A tryptophan lies on the beta sheet of the target, a bacterial YbjN domain-containing protein, among glutamates, arginines and small polar side chains. A 79-residue minibinder meets this surface with four strands and a loop. The structures here are computed, so read every effect on binding as a prediction, not a measurement.

Target sequence: MDENEVVPLSRSLLDAWLVKHEFRSQQSSDNRCLLSFSYSENTDCELEYSIVVTEGEDAQLSVRGWSDKKFRSADRPSLLEVINEYHDGYRWPLIRIREQGRRINLDTSLDVDLSAGVSFALFDDLLTGFLDNTYSFWIFMSKKDV

Starting binder sequence: VEIEDQYAFETLEVDGERRLYYMRLRIERDDGRRHFRARVTVLDDVTGAPVFQESLEFDGDDDFTEEELLALMRAIVEQ

Here is the predicted structure of the unmutated complex.
Amino acid sequence: MDENEVVPLSRSLLDAWLVKHEFRSQQSSDNRCLLSFSYSENTDCELEYSIVVTEGEDAQLSVRGWSDKKFRSADRPSLLEVINEYHDGYRWPLIRIREQGRRINLDTSLDVDLSAGVSFALFDDLLTGFLDNTYSFWIFMSKKDV
Amino acid sequence: VEIEDQYAFETLEVDGERRLYYMRLRIERDDGRRHFRARVTVLDDVTGAPVFQESLEFDGDDDFTEEELLALMRAIVEQ
């Protein structure tokens, strides 16, 4: 495979990426996989990812990351300040709050319009970068008093 | 002590929205006893965004069939 050739976004790029990095994944559908990473002392959490590849005229890569950490809804103002602090220092990923009852969960996200095509080199950089940046975000969070 | 992970998936329509129910069931086996830690995440089917998370722990004696895993997963969401 020529890693620098621009090709239509496809499930084959995701499959090649999984093989290159030797990730174990759960294949939840033809266009999605899920990754689970065990607890790490560095992040003080477990991490999971959803990778969705939408093919065709509106081709798009959609990636989400989340942890098993839960926060209290009462700490929302402090969480927003911490999230803003992270965004001041880092260009991506987008971090969002999701409330469920009296709990808050955080997820990271990346959505990229690839309707013009993508090289495997760029696809690899986007996904690997997202995983690395999500991991770094949770290291950052592990050091905050929230 | 032995640790095994089992996974279950099901795409369901809830309130007109397609969602992926995703469960990891962690099984810890010690001297014939089983302790189960289930974690369910419900994902938006289009984006993969998590929209619901919940967990449950319990003891048991037997392994789950595929149908029982799906039933457990749904029960955790419905609690």
């Amino acid at each position: 495979m020529d890693e620098n050739e621009v090709v239509p976004l496809s499930r084959s790029l995701l499959d090649a990426w999984l093989v290159k990095h030797e990730f174990r994944s759960q294949q939840s559908s033809d266009n999605r996989c899920l990754l689970s990473f065990s607890y790490s002392e560095n992040t003080d959490c477990e991490l999971e990812y959803s990778i969705v590849v939408t093919e065709g005229e509106d081709a798009q890569l959609s990636v989400r990351g989340w942890s098993d950490k839960k926060f209290r809804s009462a700490d929302r103002p402090s969480l927003l300040e911490v999230i803003n602090e992270y965004h001041d220092g880092y260009r991506w990923p987008l971090i969002r709050i999701r409330e469920q009852g009296r709990r808050i969960n955080l997820d990271t996200s990346l959505d990229v319009d690839l309707s013009a095509g993508v090289s495997f080199a760029l696809f690899d950089d986007l996904l690997t970068g997202f995983l690395d940046n999500t991991y770094s975000f949770w290291i950052f969070m592990s050091k905050k008093d929230v | 002590v032995e640790i095994e992970d089992q996974y279950a998936f099901e795409t369901l329509e809830v309130d007109g929205e397609r969602r992926l129910y995703y469960m990891r069931l962690r099984i810890e086996r010690d001297d014939g006893r089983r302790h189960f830690r289930a974690r369910v995440t419900v994902l938006d089917d289009v984006t993969g965004a998590p929209v619901f998370q919940e967990s449950l722990e319990f003891d048991g004696d037997d392994d789950f069939t595929e149908e029982e895993l799906l039933a457990l997963m749904r029960a955790i969401v419905e609690q």

That tryptophan is the target's W66. Mutated positions always belong to the binder. Each variant is built on and compared with the reference, the best design so far.

## Positions 9 and 26

Binder F9 rests against target Q26, S28 and L34, while binder R26 grazes target E46. Should a variant with F to W at position 9 and R to N at position 26 bind worse than the starting design?

No, it is predicted to bind better, and it becomes the reference. W9 lies against target S28, and N26 makes no lasting contact. Binder T41 and Q53 gain hydrogen bonds to target W66 and the S67 backbone, respectively, while binder Y22 loses one to target E48. The sheets may settle together better, but neither mutation can take the credit alone.

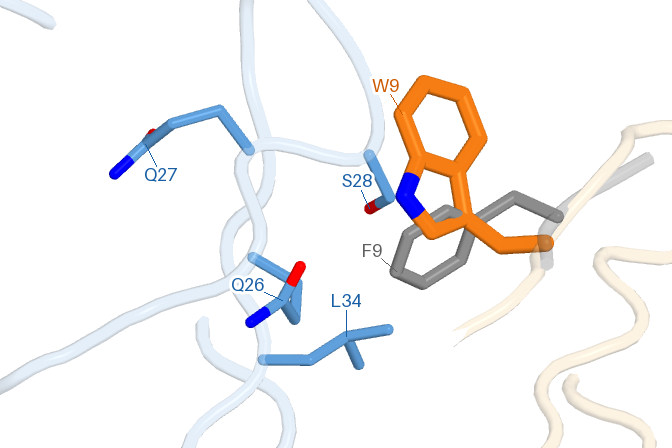
F to W at position 9, with the old side chain gray, the new one orange, and target Q26, Q27, S28 and L34 blue. Here and below, any dashes link polar atoms that lie close in one sampled model; the description keeps to bonds found in a majority of the models.

## Positions 39 and 49

Binder R39 forms salt bridges with target E46 and E48, and binder A49 touches target R64. Is R to M at position 39, with A to L at position 49, deleterious to binding?

No, the pair is predicted to be neutral, and the reference stays. M39 lies against target E48 and D68, and L49 against target R64. Either the salt bridges are dispensable or the larger loop residue offsets their loss.

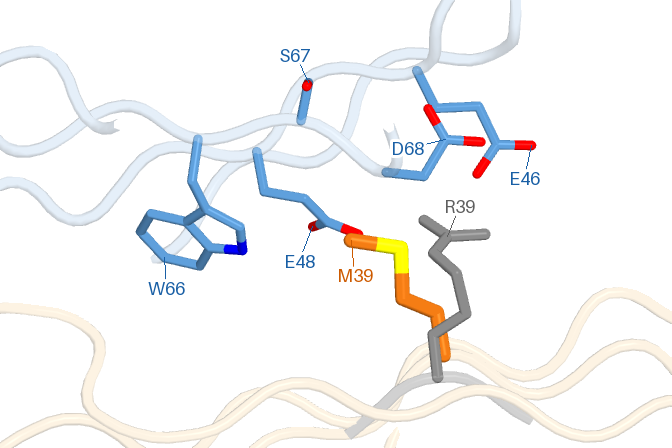
R to M at position 39, beside target E46, E48 and D68.

## Positions 52 and 53

Binder F52 touches target Q100, and binder Q53 hydrogen-bonds to target S67, R98 and Q100. Does F to Q at position 52, with Q to L at position 53, gain or lose affinity?

It loses predicted affinity. Both new residues bond through their backbones to target K70, while binder D45 loses its salt bridge and hydrogen bond to target R32. The fourth strand may shift at the loop's expense.

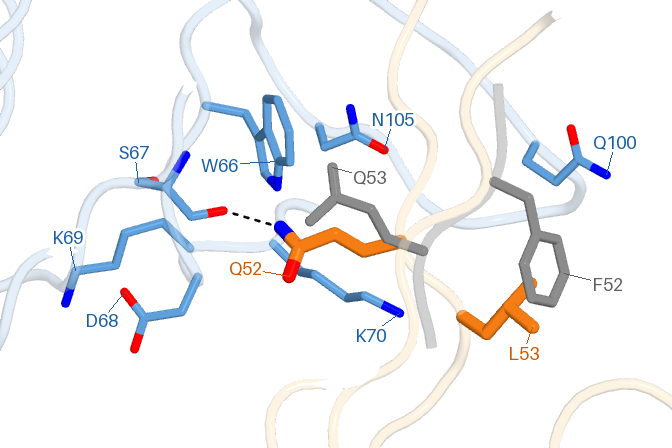
F to Q at position 52 and Q to L at position 53, near target W66, S67, K70 and Q100.

## Positions 46 and 53

Binder V46 brushes target R32 and V52, and binder Q53 lies against target W66 and R98. Should V to A at position 46, with Q to E at position 53, be avoided?

Not necessarily; modeled binding is about the same, and the reference stays. E53 keeps the backbone bond to target Q100 and forms a salt bridge with target K70, which may replace the glutamine's lost contacts.

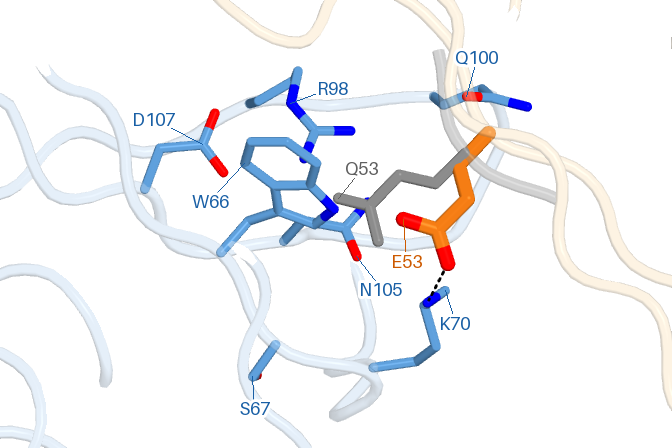
Q to E at position 53, among target W66, K70, R98 and Q100.

## Positions 41, 43 and 47

Binder T41 and L43 both contact target W66, while binder T47 skims target V52, S62 and R64. Should T to F at position 41, L to W at position 43 and T to Y at position 47 weaken binding?

Yes, the prediction is far worse than the reference. No reliable bound arrangement emerges, so the new contacts are unknown. Three added aromatic side chains may overcrowd the space between the proteins.

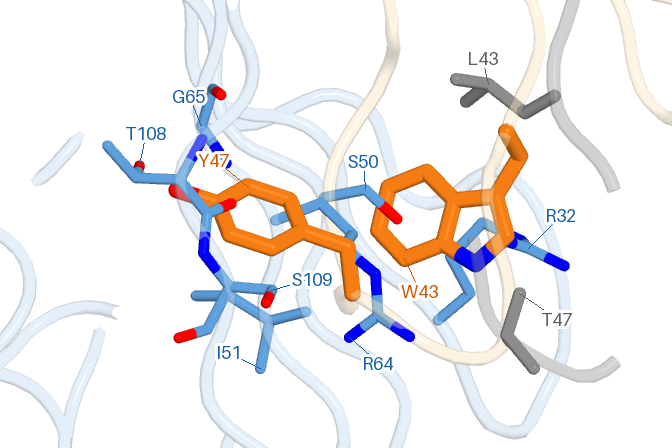
L to W at position 43 and T to Y at position 47, overlaid on the reference pose near target R32, S50 and R64.

## Positions 48 and 54

Binder G48 makes only glancing contacts, including target R32, S50 and V52, and binder E54 pairs with target R103. Is G to V at position 48, with E to L at position 54, deleterious?

Yes, strongly so in the prediction. V48 presses against target R32, S50 and V52, but L54 loses the salt bridge and binder P50 lets go of target R98. Glycine permits turns that valine resists, so the loop may be distorted.

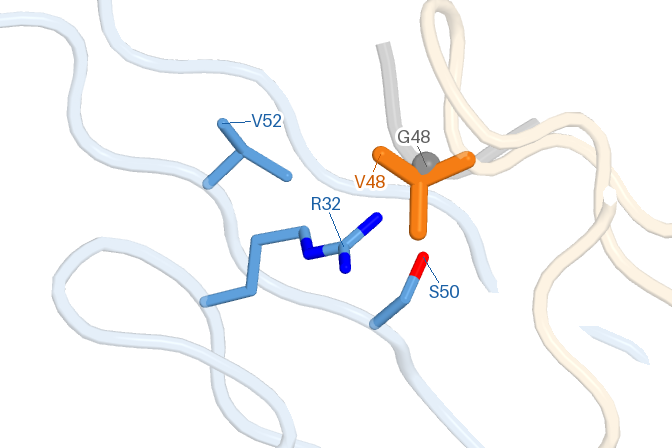
G to V at position 48, beside target R32, S50 and V52.

## Positions 7, 24 and 51

Binder Y7 touches target Q26, binder R24 pairs with target E46, and binder V51 grazes target R98 and Q100. Is affinity gained or lost with Y to R at position 7, R to H at position 24 and V to A at position 51?

Predicted affinity falls sharply. R7 hydrogen-bonds to target S36, and H24 holds target E46 with a hydrogen bond in place of the salt bridge. Mostly uncharged histidine may suit that glutamate less well, though the other mutations could also contribute.

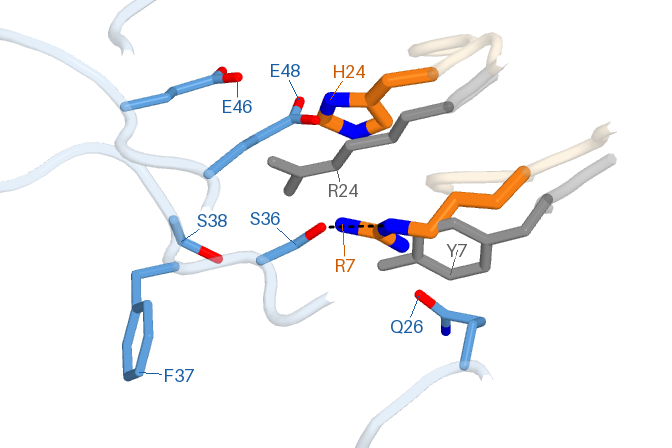
R to H at position 24 and Y to R at position 7, near target Q26, S36 and E46.

## Positions 50 and 52

Binder P50 nestles among target R64, W66, R98 and D107, and binder F52 meets target Q100. Should P to S at position 50, with F to R at position 52, be avoided?

Yes, predicted binding drops steeply. R52 still meets target Q100, but S50 retains only target W66. Serine probably lacks both the packing surface and the rigidity of the proline ring.

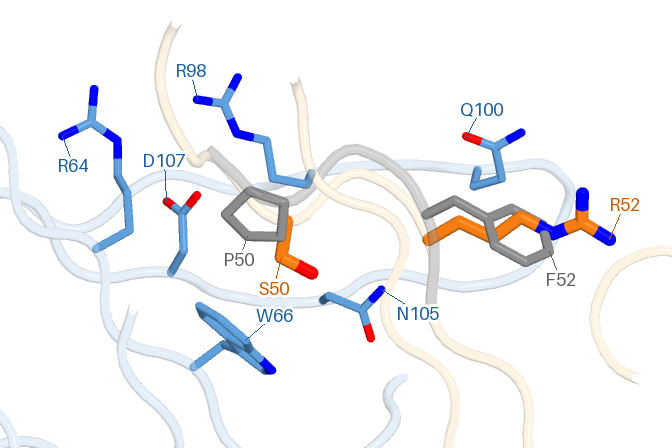
P to S at position 50 and F to R at position 52, among target R64, W66, R98 and Q100.

## Positions 43 and 51

Binder L43 leans on target W66, while binder V51 only skims target R98 and Q100. Should a variant with L to M at position 43 and V to A at position 51 bind worse?

Yes, it is expected to bind far worse. M43 reaches target L34 as well as W66, and binder A49 loses target R64. These small changes do not readily explain so large a drop.

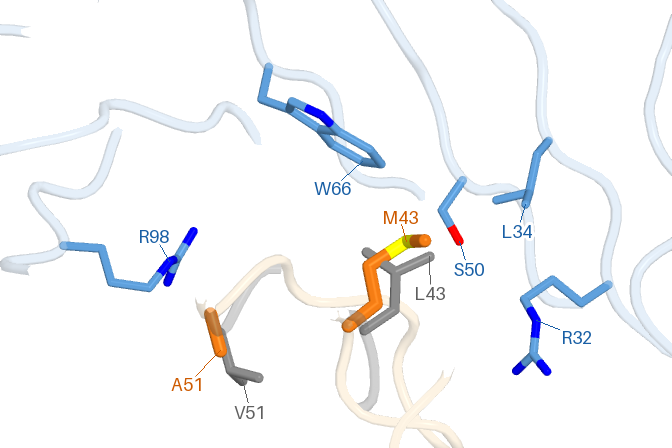
L to M at position 43 and V to A at position 51, near target L34, W66 and R98.

## Positions 20, 43 and 53

Binder L20 touches target S28 and R32, and binder L43 and Q53 both touch target W66. Are L to F at position 20, L to V at position 43 and Q to I at position 53 deleterious together?

Yes, the predicted loss is large. F20 and V43 keep the same partners, but I53 lacks the hydrogen bonds to target S67 and R98. Binder Y22 and T41 also lose theirs to target S36 and W66, suggesting a poorer fit across the sheet.

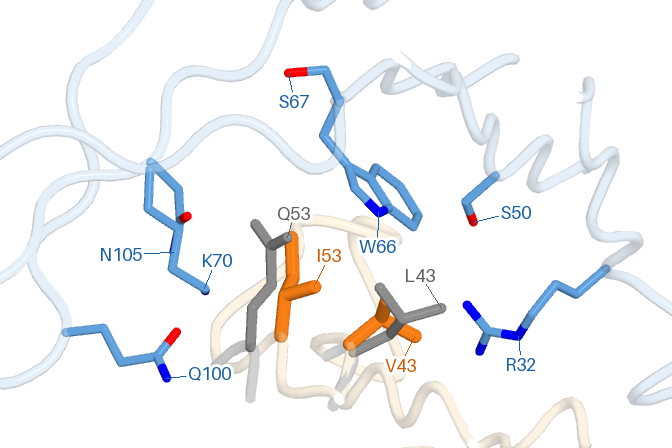
Q to I at position 53 and L to V at position 43, near target W66, S67, K70 and Q100.

## Positions 7, 43 and 47

Binder Y7 and L43 contact target Q26 and W66, respectively, and binder T47 brushes target R64. Does the binder gain or lose affinity with Y to R at position 7, L to M at position 43 and T to A at position 47?

It loses heavily in the prediction. R7 and M43 keep those partners, and new polar contacts appear elsewhere, but hydrogen bonds to target S36, W66 and S67 vanish. A second poor result with M43 hints that leucine's branched shape matters, although the mutation is not isolated.

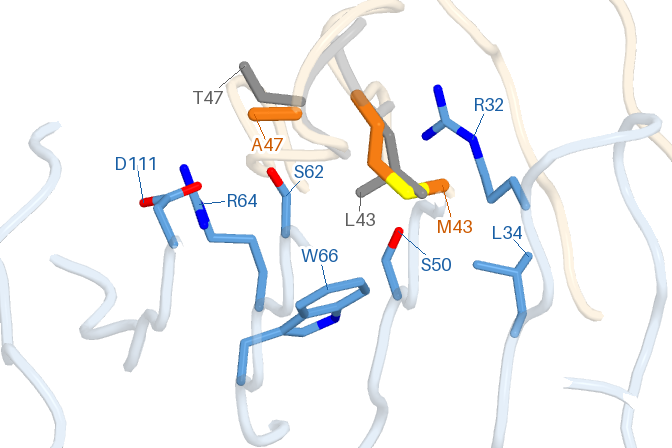
L to M at position 43 and T to A at position 47, near target L34, R64 and W66.

## Positions 7, 20 and 52

Binder Y7 meets target Q26, binder L20 meets target S28 and R32, and binder F52 meets target Q100. Should the combination of Y to D at position 7, L to M at position 20 and F to H at position 52 be avoided?

Yes, computed binding is far weaker. M20 and H52 keep their partners, but D7 hardly reaches target Q26, and binder R24 loses its salt bridge to target E46. Removing the tyrosine ring may loosen this side of the interface.

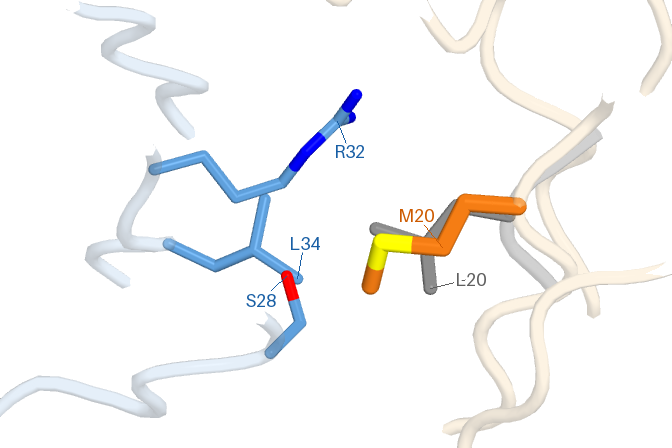
L to M at position 20, beside target S28, R32 and L34.

## Positions 37, 49 and 52

Binder R37 has no lasting target contact, while binder A49 and F52 touch target R64 and Q100, respectively. Should a variant with R to Y at position 37, A to W at position 49 and F to T at position 52 bind worse?

No, it is predicted to bind better, and all three mutations pass into the new reference. W49 spreads across target R64, R96, D107 and S109. Y37 stays off the target, and T52 keeps target Q100. Indole rings stack well against arginines, making W49 the likeliest contributor, though it is not tested alone.

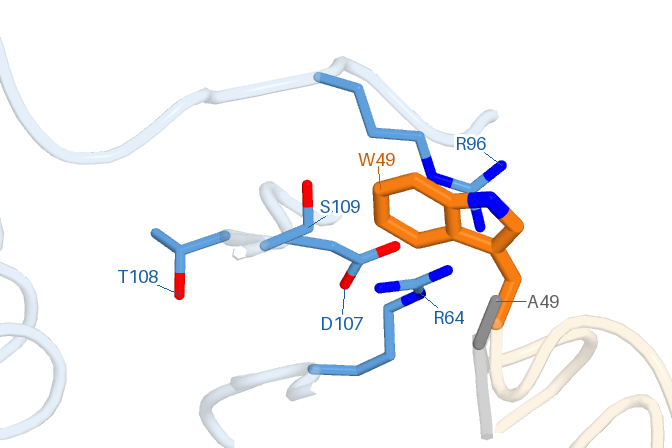
A to W at position 49, among target R64, R96, D107 and S109.

## Positions 43, 49 and 53

Binder L43 touches target W66, binder W49 covers target R64 and R96, and binder Q53 now bonds to target S67, K70 and Q100. Are L to E at position 43, W to R at position 49 and Q to E at position 53 deleterious?

Yes, severely so in the prediction, and no dependable bound structure is found. Since E53 is tolerated in an earlier variant, the likelier causes are a buried charge beside target W66 and repulsion between binder R49 and the target's arginines.

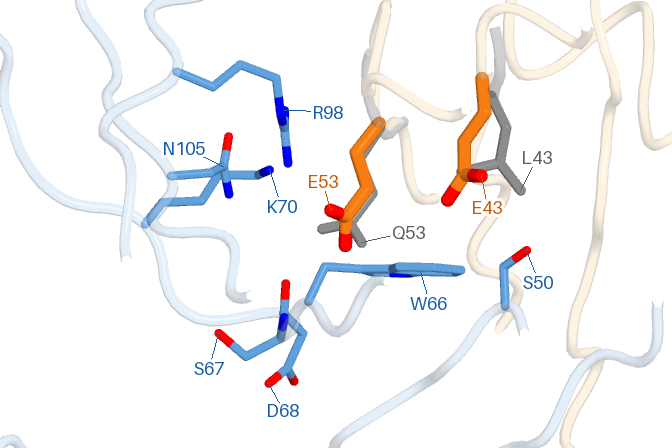
L to E at position 43 and Q to E at position 53, overlaid on the reference pose near target W66, K70 and R98.

## Positions 7, 9 and 39

Binder Y7 and W9 together cover target Q26, S28 and S36, and binder R39 bridges target E46 and E48. Is affinity gained or lost with Y to A at position 7, W to H at position 9 and R to K at position 39?

Much predicted affinity is lost. A7 gives up target S36, H9 gives up target Q26 while bonding to the Q27 backbone, and K39 pairs with target E46 and D68. The first strand's reduced aromatic surface is a plausible cause.

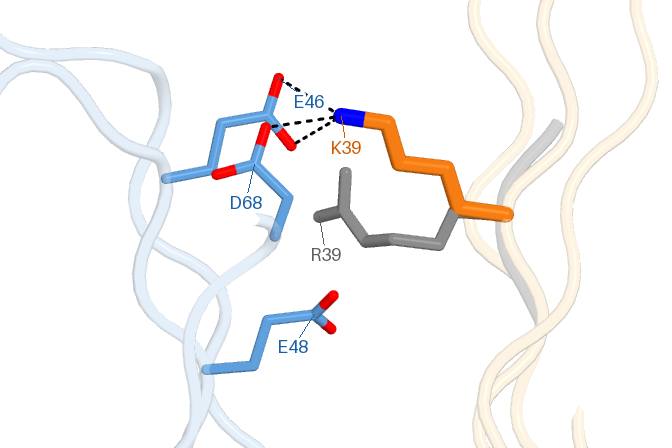
R to K at position 39, beside target E46, E48 and D68.

## Positions 7, 22 and 39

Binder Y7 and Y22 both contact target Q26 and S36, with Y22 also on target L34, and binder R39 pairs with target E46 and E48. Should the combination of Y to F at position 7, Y to A at position 22 and R to K at position 39 be avoided?

Yes, modeled binding falls far below the reference. K39 keeps both salt bridges, but F7 loses target S36, A22 scarcely reaches the target, and binder R24 loses its bridge to target E46. The gap left by Y22 probably matters, though lysine at position 39 is not cleared of blame.

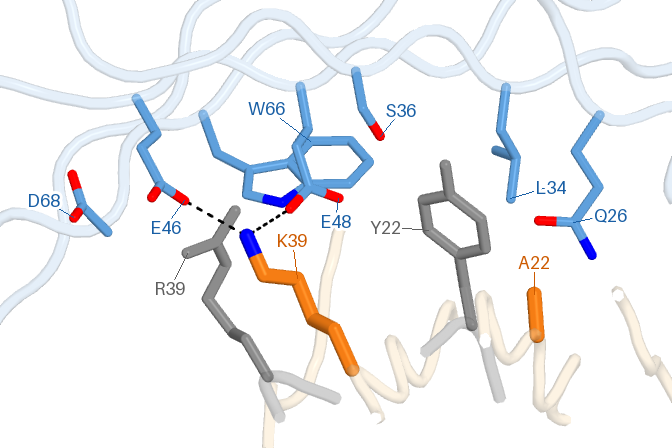
R to K at position 39 and Y to A at position 22, near target L34, S36, E46 and E48.

## What the target favors

The best design carries F to W at position 9, R to N at position 26, R to Y at position 37, A to W at position 49 and F to T at position 52. It is predicted to bind better than the start, with a confidently modeled interface.

Final binder sequence: VEIEDQYAWETLEVDGERRLYYMRLNIERDDGRRHFYARVTVLDDVTGWPVTQESLEFDGDDDFTEEELLALMRAIVEQ

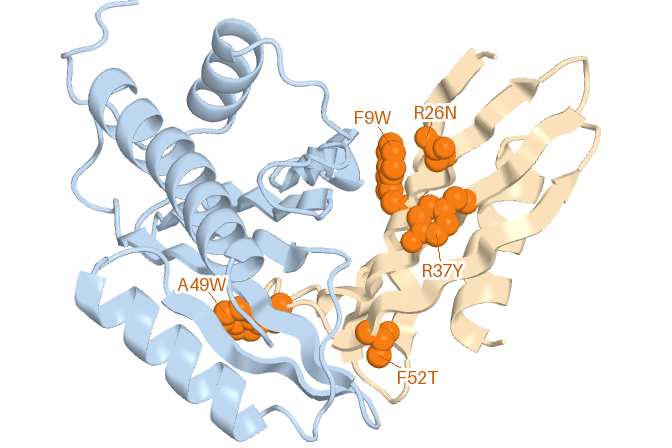
The final complex, with the target pale blue, the binder pale orange and side chains that differ from the start as orange spheres.

Because the mutations come in groups, preferences at single positions are inferences. At the center, the predictions favor binder T41, L43 and P50 against target W66. In the loop, they favor glycine at position 48, an aspartate at 45 paired with target R32, and a broad aromatic at 49 over target R64 and R96.

On the first two strands, they favor aromatics at binder positions 7, 9 and 22 and leucine at 20, covering target Q26, S28, L34 and S36. Binder R24 and R39 complement the target's glutamates, although methionine at 39 is tolerated alongside L49. Position 53 appears to prefer a polar side chain, glutamine or glutamate, near target K70.

The predictions argue against crowding target W66 or placing a charge at binder position 43, where even conservative replacements appear only in much poorer variants. They also disfavor shrinking the aromatics at positions 7, 9 and 22, replacing the loop's glycine or proline, and pointing a positive charge from position 49 at the target's arginines.